A tyrosine on one strand of the target, a DUF1036 domain-containing protein from Bacillales, lies at the heart of this site, with the starting nanobody's CDR1 and CDR3 loops gathered around it. The structures here are computed, and every verdict on binding is a prediction from a modelled interface, not a measurement.

Target: MPFKFRNETNLTVWLAAAFYDPTCSSKWRKQGWFRMAPGQIITLWPGPATYSDVYFFARDTNETRKWEGNEYNVVLPLGYMGFSNGLEYYFDRCWGDPNTEPNKIRRGLIGIRATADDFTYPIR

Starting nanobody: EVQLQASGGGLVQAGGSLRLSCAASGRTSSNSAMAWFRQAPGKEREFVTAINLRDGSTSYTDSVKGRFTISRDNAKNTVYLEMNSLKPEDTAVYYCATNRGRGNPPFYLDDIYNYWGQGTQVTVSS

The predicted pose of the binder on its target:
Amino acid sequence: MPFKFRNETNLTVWLAAAFYDPTCSSKWRKQGWFRMAPGQIITLWPGPATYSDVYFFARDTNETRKWEGNEYNVVLPLGYMGFSNGLEYYFDRCWGDPNTEPNKIRRGLIGIRATADDFTYPIR
Amino acid sequence: EVQLQASGGGLVQAGGSLRLSCAASGRTSSNSAMAWFRQAPGKEREFVTAINLRDGSTSYTDSVKGRFTISRDNAKNTVYLEMNSLKPEDTAVYYCATNRGRGNPPFYLDDIYNYWGQGTQVTVSS
């Protein structure tokens, strides 16, 4: 019963997410940057959508559009700024672990509560 | 929007007590937690304490456990920080912070909070 995102725009979307992870001392994990071509579906996790909340931030490559909320903020690491404005960079760490990267941004999150066991959130 | 007003700071002798207040105004009905952070000159801002506004649970940084108590007054949208047995190392500007949202993210992280008060100075003389 996975938690998924679908890019329903005609843009390349870069997504970062925060979600429950009991192996973290903070109980939360953050991952990104997931590159989503138009129409692409990604799976955040393949197991059941048993946790009540997922937070995310998303933007296109040039930030002409963004999906940003005010349900908390998160610091998101970036890679080398010459590659898609730093978005060509993978991170997977507990929320609260040090962000040692020289480039990083702080962004507001949109909260999602899954309404089904197999859940897909549309990025529109 | 949420606006926070921190007050109650001042000068106190070591061993003394102070009570700080953080009053929230604006759209406060869905605030998830309220927290106190402090910053001494030349140091990074550090977590002091938080109260989860949904379930009332509290957390404290180790150096203030047993000396500081966070509490709230639901009717006034205000939280208090009772500070006892104050030490010179408690000298700092104290900031309150809040956010809205679901779930229980790590409330000890300052990066999660959208709304911050201007701070109130606490000075503990030896």
């Amino acid at each position: 019963m996975p938690f998924k995102f679908r890019n329903e725009t005609n843009l390349t979307v870069w997504l970062a997410a925060a979600f429950y992870d009991p192996t973290c001392s903070s109980k939360w994990r953050k991952q990104g940057w997931f590159r989503m071509a138009p129409g692409q579906i990604i799976t955040l996790w393949p197991g059941p959508a048993t946790y009540s909340d997922v937070y995310f931030f998303a933007r296109d490559t040039n930030e002409t559009r963004k999906w940003e909320g005010n349900e908390y903020n998160v610091v998101l690491p970036l890679g080398y700024m010459g590659f898609s404005n730093g978005l060509e960079y993978y991170f997977d760490r507990c929320w609260g672990d040090p962000n040692t990267e020289p480039n990083k941004i702080r962004r507001g999150l949109i909260g999602i509560r899954a309404t089904a066991d197999d859940f897909t959130y549309p990025i529109r | 929007e949420v606006q926070l007003q921190a007050s109650g700071g001042g000068l106190v002798q070591a061993g003394g007590s102070l009570r700080l207040s953080c009053a929230a105004s604006g759209r406060t009905s869905s605030n998830s937690a309220m927290a106190w952070f402090r910053q001494a000159p030349g140091k990074e801002r550090e977590f002091v304490t938080a109260i989860n506004l949904r379930d009332g649970s509290t957390s404290y940084t180790d150096s203030v456990k047993g000396r500081f108590t966070i509490s709230r007054d639901n009717a006034k949208n205000t939280v208090y920080l009772e500070m006892n047995s104050l030490k010179p190392e408690d000298t700092a500007v104290y900031y309150c912070a809040t956010n809205r949202g679901r779930g229980n993210p790590p409330f000890y992280l300052d990066d999660i909070y959208n709304y911050w008060g201007q701070g109130t100075q606490v000075t503990v003389s030896s």

Numbering is sequential along each chain rather than following an antibody scheme. Target residues, such as that tyrosine, target Y72, are always marked as the target's; all others are the binder's.

## Step 1: D111E

Problem: What does lengthening an acidic CDR3 side chain with D111E do?

Solution: The variant is predicted to bind much more tightly and becomes the best design so far. Like aspartate, glutamate rests against target V75 and makes a backbone hydrogen bond to target R106. It also packs against target V74 and hydrogen-bonds to target W95 and the backbone of target V75. The extra methylene probably brings the carboxylate within reach of these partners.

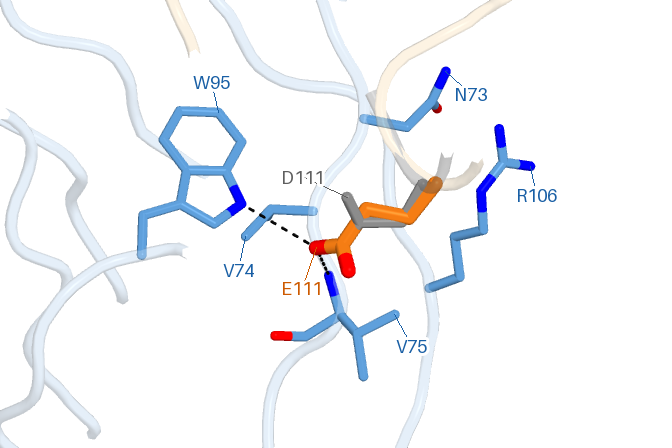
D111E, with the old side chain gray, the new one orange, and target V74, V75, W95 and R106 blue. Each close-up shows one of several predicted models, with close polar atoms joined by dashes; the description keeps to bonds found in a majority of the models.

## Step 2: P105V

Problem: How does P105V, in the middle of CDR3, fare?

Solution: The calculation strongly disfavors it. Valine keeps proline's contacts with target Y72 and W95 and adds target W28, but S32, N99 and G101 lose contacts with target Y72. In this sequence, removing the proline ring may shift the loop at a cost that outweighs the added packing.

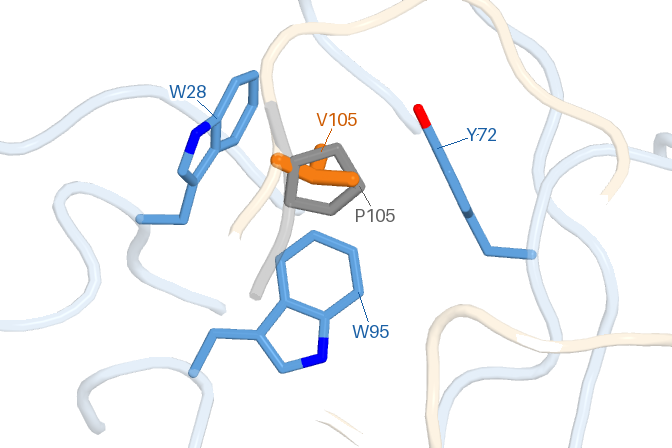
P105V beside target W28, Y72 and W95.

## Step 3: N104F

Problem: What follows when N104F puts an aromatic ring into CDR3?

Solution: The variant is predicted to bind more weakly. The backbone hydrogen bond to target W28 remains, but the ring gains no contact. The cost may be indirect: R102 loses its salt bridge with target E71 and approaches the like-charged target R113.

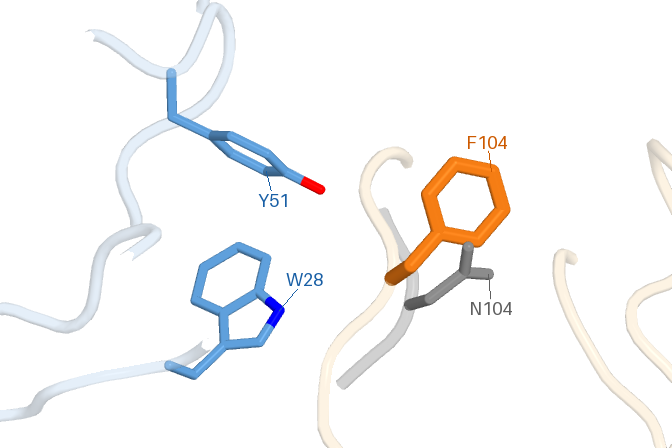
N104F with target W28 and Y51.

## Step 4: A33V/D110E

Problem: What is the effect of A33V/D110E, in CDR1 and CDR3?

Solution: The pair is predicted to be beneficial and is carried forward. V33 grazes target Y72, where alanine had no steady contact, while position 110 gives up a faint contact with target R106. R100 now meets target N70 and pairs backbones with target Y72, and P105 reaches target Y55. CDR3 seems better seated, though neither substitution can be credited alone.

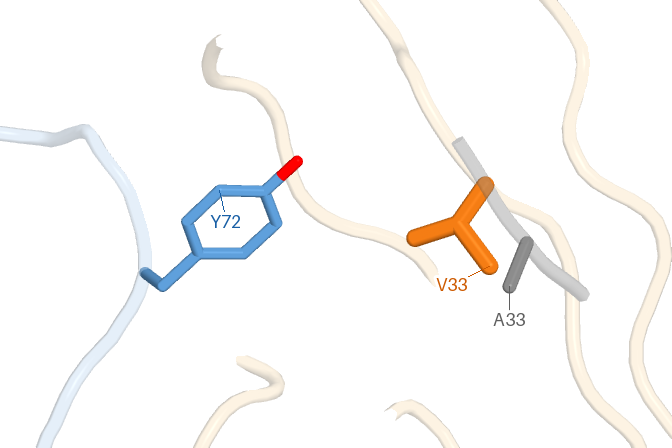
A33V next to target Y72.

## Step 5: S32T/I112V/Y113Q

Problem: How does the design respond to S32T in CDR1 with I112V/Y113Q in CDR3?

Solution: Much weaker binding is predicted. T32 retains the hydrogen bond to target Y72, V112 still touches target Y72 and W95, and Q113 keeps the backbone bond to target R106. However, F107 comes away from target Y72. Looser packing there may contribute, but the contacts hardly explain so large a drop.

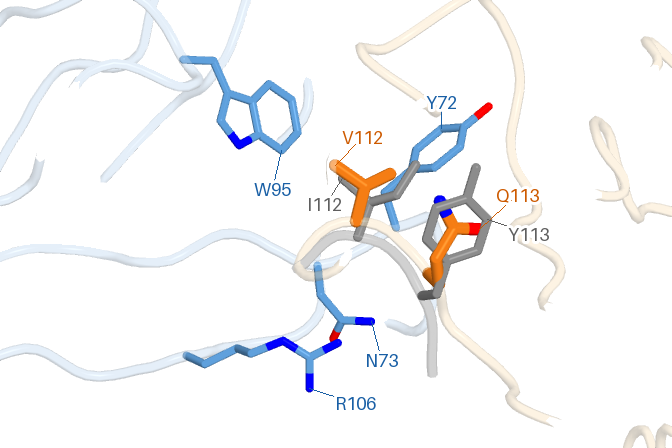
I112V/Y113Q with target Y72, N73, W95 and R106.

## Step 6: F107L/Y113S/N114Y

Problem: What comes of redistributing CDR3's aromatic rings with F107L/Y113S/N114Y?

Solution: The set is predicted to be strongly deleterious. Beforehand, F107 lies against target Y72, Y113 makes a backbone bond to target R106, and N114 brushes target N73 and R106. The variant cannot be placed reliably on the target, so its contacts are unknown.

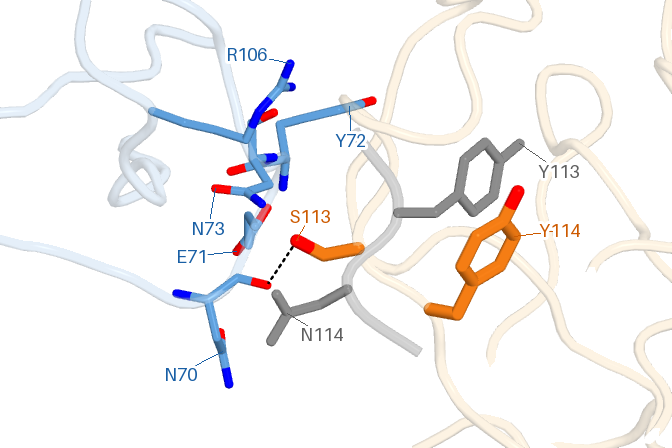
Y113S/N114Y near target Y72, N73 and R106.

## Step 7: N104F

Problem: How does N104F behave with A33V/D110E in place?

Solution: Here it is strongly disfavored by the calculation. Phenylalanine again keeps only the backbone bond to target W28. R102 gains a salt bridge with target D53, but R100, G101 and R102 lose backbone bonds to target E71 and Y72, suggesting that the ring disturbs the neighboring stretch of loop.

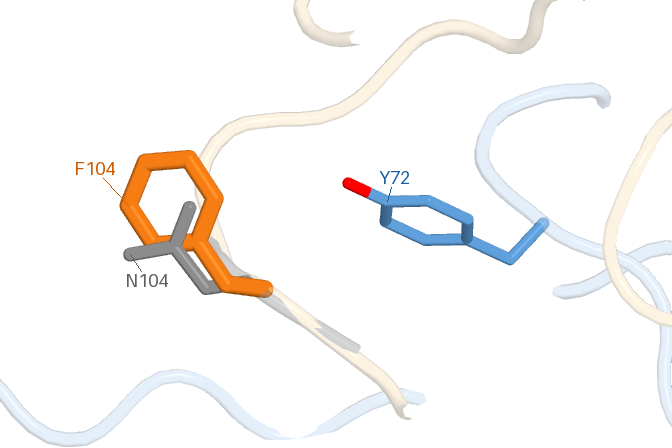
N104F with target Y72.

## Step 8: S32A/F107S/L109N

Problem: What does S32A/F107S/L109N, spanning CDR1 and CDR3, do?

Solution: This variant is predicted to bind far more weakly, and its placement is uncertain. It removes the S32 hydroxyl and F107 ring that meet target Y72, and puts a polar amide where L109 covers target W95 and G96. Lost nonpolar packing is a plausible cause.

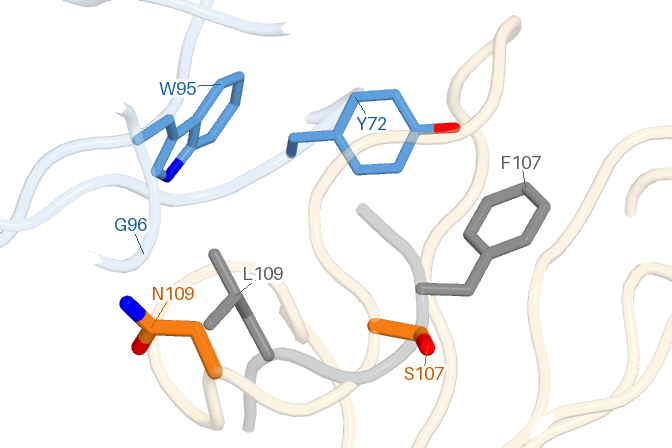
F107S/L109N beside target Y72, W95 and G96.

## Step 9: R54Y/P105Y/Y108L

Problem: How does R54Y in CDR2 fare alongside P105Y/Y108L in CDR3?

Solution: The calculation heavily disfavors the combination and yields no dependable complex. Originally, R54 skims target Y72, Y108 touches target S26, and P105 nestles among target Y55, Y72 and W95. Tyrosine may be too large for that last space, though it is not tested alone.

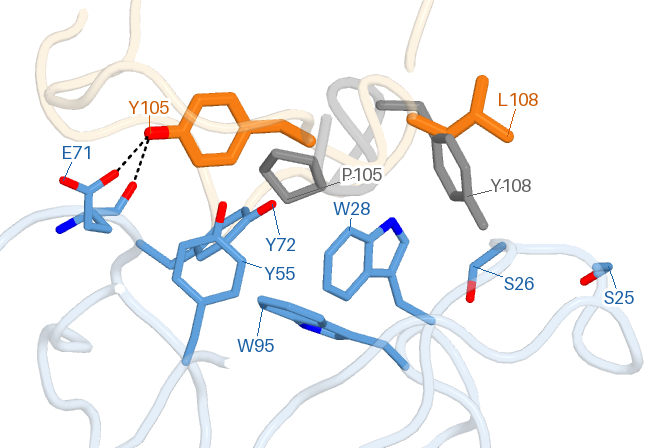
P105Y/Y108L with target S26, W28, Y55, Y72 and W95.

## Step 10: S32L/G101I/I112V

Problem: What results from the aliphatic substitutions S32L/G101I/I112V?

Solution: Binding is predicted to be much weaker, with no trustworthy new contacts to inspect. All three original residues engage target Y72. Leucine cannot supply serine's side-chain hydrogen bond, and isoleucine may crowd the backbone at 101.

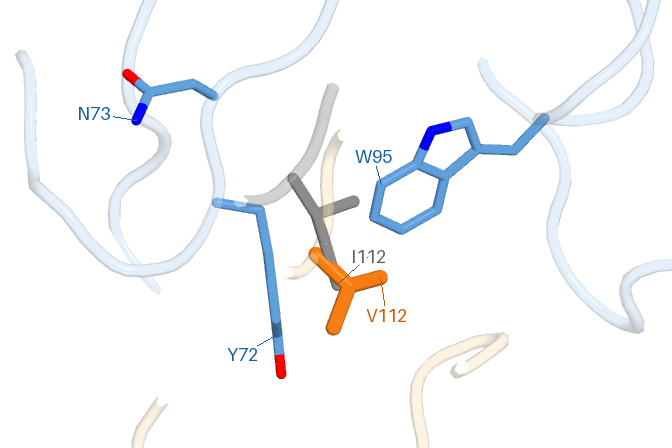
I112V with target Y72, N73 and W95.

## Step 11: L109I/I112V

Problem: What happens when L109I/I112V reshapes two hydrophobic CDR3 residues?

Solution: The pair is predicted to be highly deleterious, leaving the binding geometry unresolved. L109 and I112 both lean on target W95 in the best design so far. Since the replacements are also hydrophobic, exact length or branching probably matters at one or both positions.

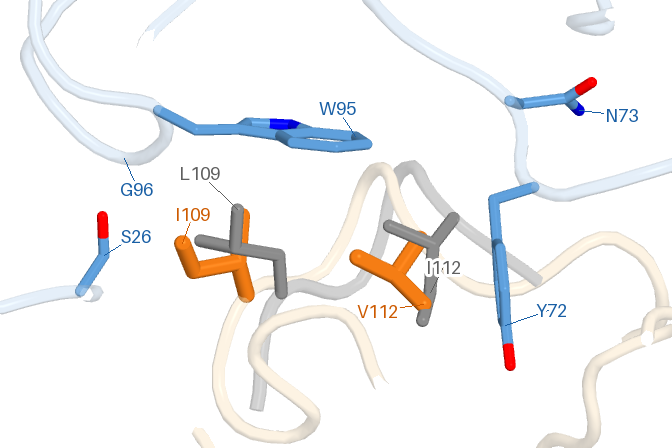
L109I/I112V near target Y72, N73, W95 and G96.

## Step 12: G103Y

Problem: What does replacing a CDR3 glycine through G103Y do?

Solution: The variant is predicted to bind more weakly. Glycine only skirts target D53, Y55 and Y72. Tyrosine packs against target W28, D53 and Y55, and adds hydrogen bonds to target Y72 and the backbone of target I112. These gains do not explain the result; perhaps the loop needs glycine's backbone freedom.

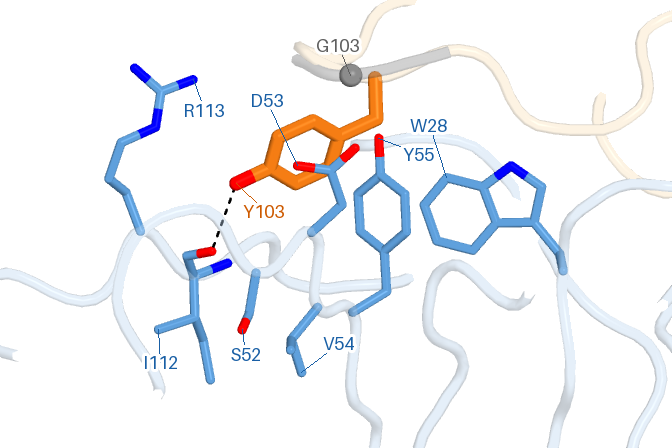
G103Y among target W28, D53, Y55 and I112.

## Step 13: F107W/E111Q/N114L

Problem: How does the CDR3 combination F107W/E111Q/N114L compare?

Solution: It is strongly disfavored by the calculation, and no reliable arrangement emerges. It enlarges the ring facing target Y72, neutralizes the carboxylate bonded to target V75 and W95, and makes position 114 nonpolar beside target N73. Any of these could contribute.

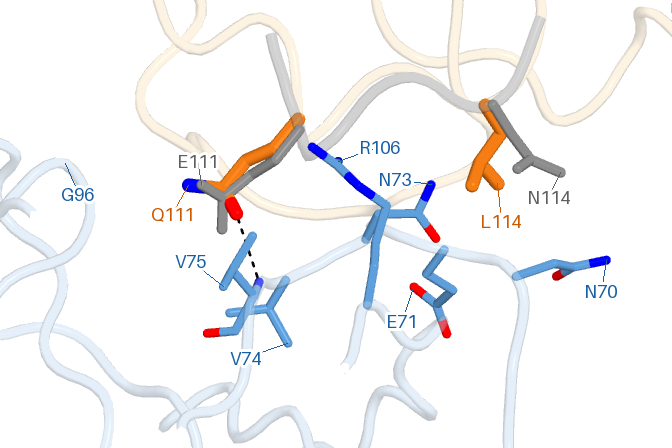
E111Q/N114L with target N73, V74, V75 and R106.

## Step 14: P105W/P106H/Y108N

Problem: What follows from P105W/P106H/Y108N, which replaces both CDR3 prolines?

Solution: Far weaker binding is predicted, and the modelled complex is too uncertain to read. Between them, the prolines fit against target W28, Y55, Y72 and W95, while Y108 meets target S26. Larger rings may spoil both this fit and the loop's shape.

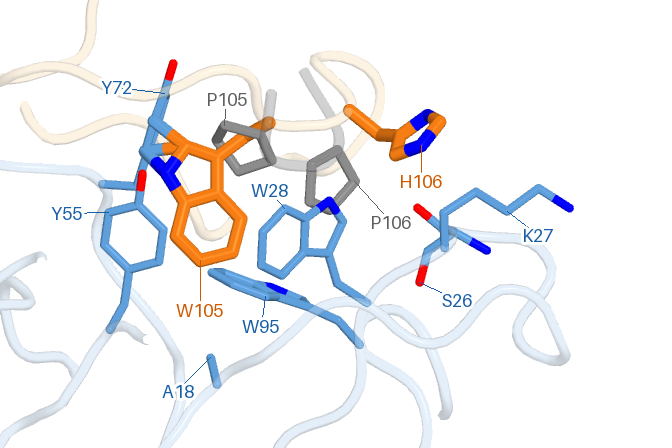
P105W/P106H beside target S26, W28, Y55, Y72 and W95.

## Step 15: N99D

Problem: What is the effect of a negative charge at the base of CDR3, from N99D?

Solution: It is predicted to be strongly deleterious. Aspartate still touches target Y72 and adds a hydrogen bond to its backbone, but R100 and G101 lose their backbone bonds to that residue, and P105 leaves target Y55. The carboxylate appears to upset the loop's pairing with the strand.

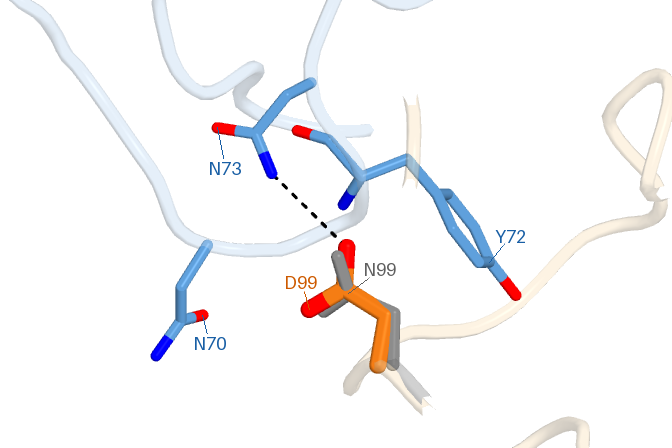
N99D with target N70, Y72 and N73.

## Step 16: N114Q

Problem: How does a longer amide near the end of CDR3, N114Q, fare?

Solution: The design is predicted to bind much more weakly. Glutamine trades light contact with target N73 and R106 for packing against target N70. As in step 7, residues 100 to 102 lose backbone bonds to target E71 and Y72, which may account for the drop.

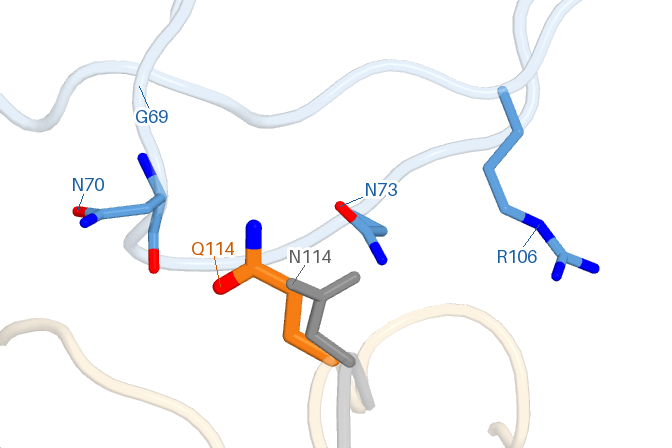
N114Q near target N70, N73 and R106.

## Step 17: G101R/R102M/F107M

Problem: What comes of G101R/R102M/F107M, which shifts an arginine along CDR3?

Solution: The calculation strongly disfavors it and cannot settle where the nanobody sits. Methionine cannot reproduce the R102 salt bridge with target E71 or the F107 ring against target Y72. Arginine also adds bulk where G101 bonds to that tyrosine. Their separate effects are unknown.

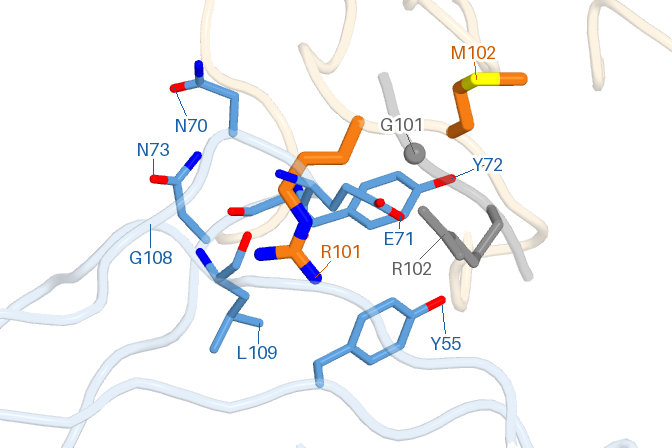
G101R/R102M laid onto the earlier design's pose, with target Y55, E71 and Y72.

## Step 18: N31L/N99A/P105V

Problem: What does N31L in CDR1 do together with N99A/P105V in CDR3?

Solution: The variant is predicted to bind more tightly and is kept. Position 31 has no steady contact before or after, A99 preserves packing against target Y72, and V105 adds target W28 to proline's partners, target Y55, Y72 and W95. G103 gains a backbone bond to target Y55, although R102 loses its salt bridge and nears target R113. Unlike in step 2, valine arrives with the S32 and G101 bonds to target Y72 intact. Its effect may depend on the surrounding sequence, but no single substitution can take the credit.

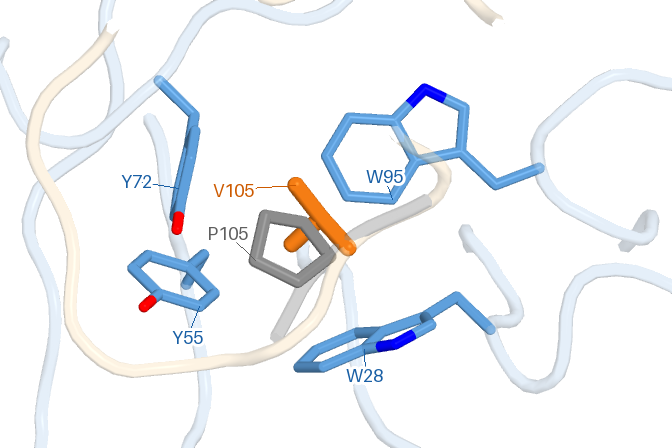
P105V among target W28, Y55, Y72 and W95.

## What this target wants

The best design overall carries N31L/A33V/N99A/P105V/D110E/D111E. Its interface is modelled with confidence, and it is predicted to bind much more tightly than the start.

Final nanobody: EVQLQASGGGLVQAGGSLRLSCAASGRTSSLSVMAWFRQAPGKEREFVTAINLRDGSTSYTDSVKGRFTISRDNAKNTVYLEMNSLKPEDTAVYYCATARGRGNVPFYLEEIYNYWGQGTQVTVSS

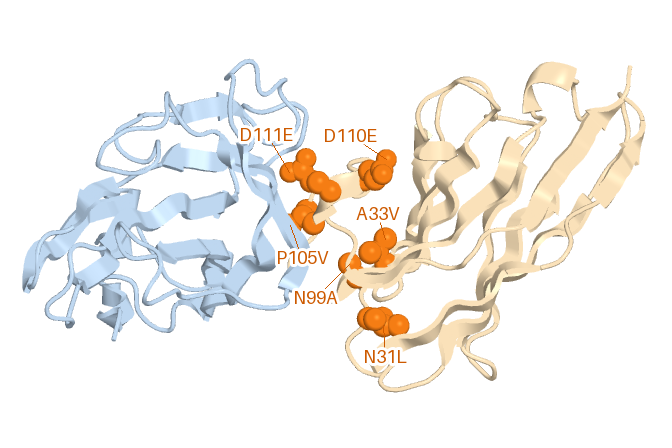
The final complex, with the target pale blue, the binder pale orange and the side chains that differ from the start as orange spheres.

The predictions favor a CDR3 whose backbone lies along the target's strand, with R100 and G101 bonded to target Y72 and I112 paired with target N73, supported by the S32 hydroxyl from CDR1. The clearest side-chain preference is glutamate at 111, long enough to hydrogen-bond to target V75 and W95.

Against the aromatic surface of target W28, Y55, Y72 and W95, they favor closely fitting nonpolar residues: proline or, in a suitable context, valine at 105, along with P106, F107, L109 and I112. The salt bridge to target E71 appears dispensable.

The calculations argue against aromatic rings at 103 or 104, aspartate at 99 and glutamine at 114. Bulky residues at 101 or 105 and valine at 112 are also suspect, though tested only in combinations. A new contact is generally not favored when it costs the loop its backbone bonds to target Y72.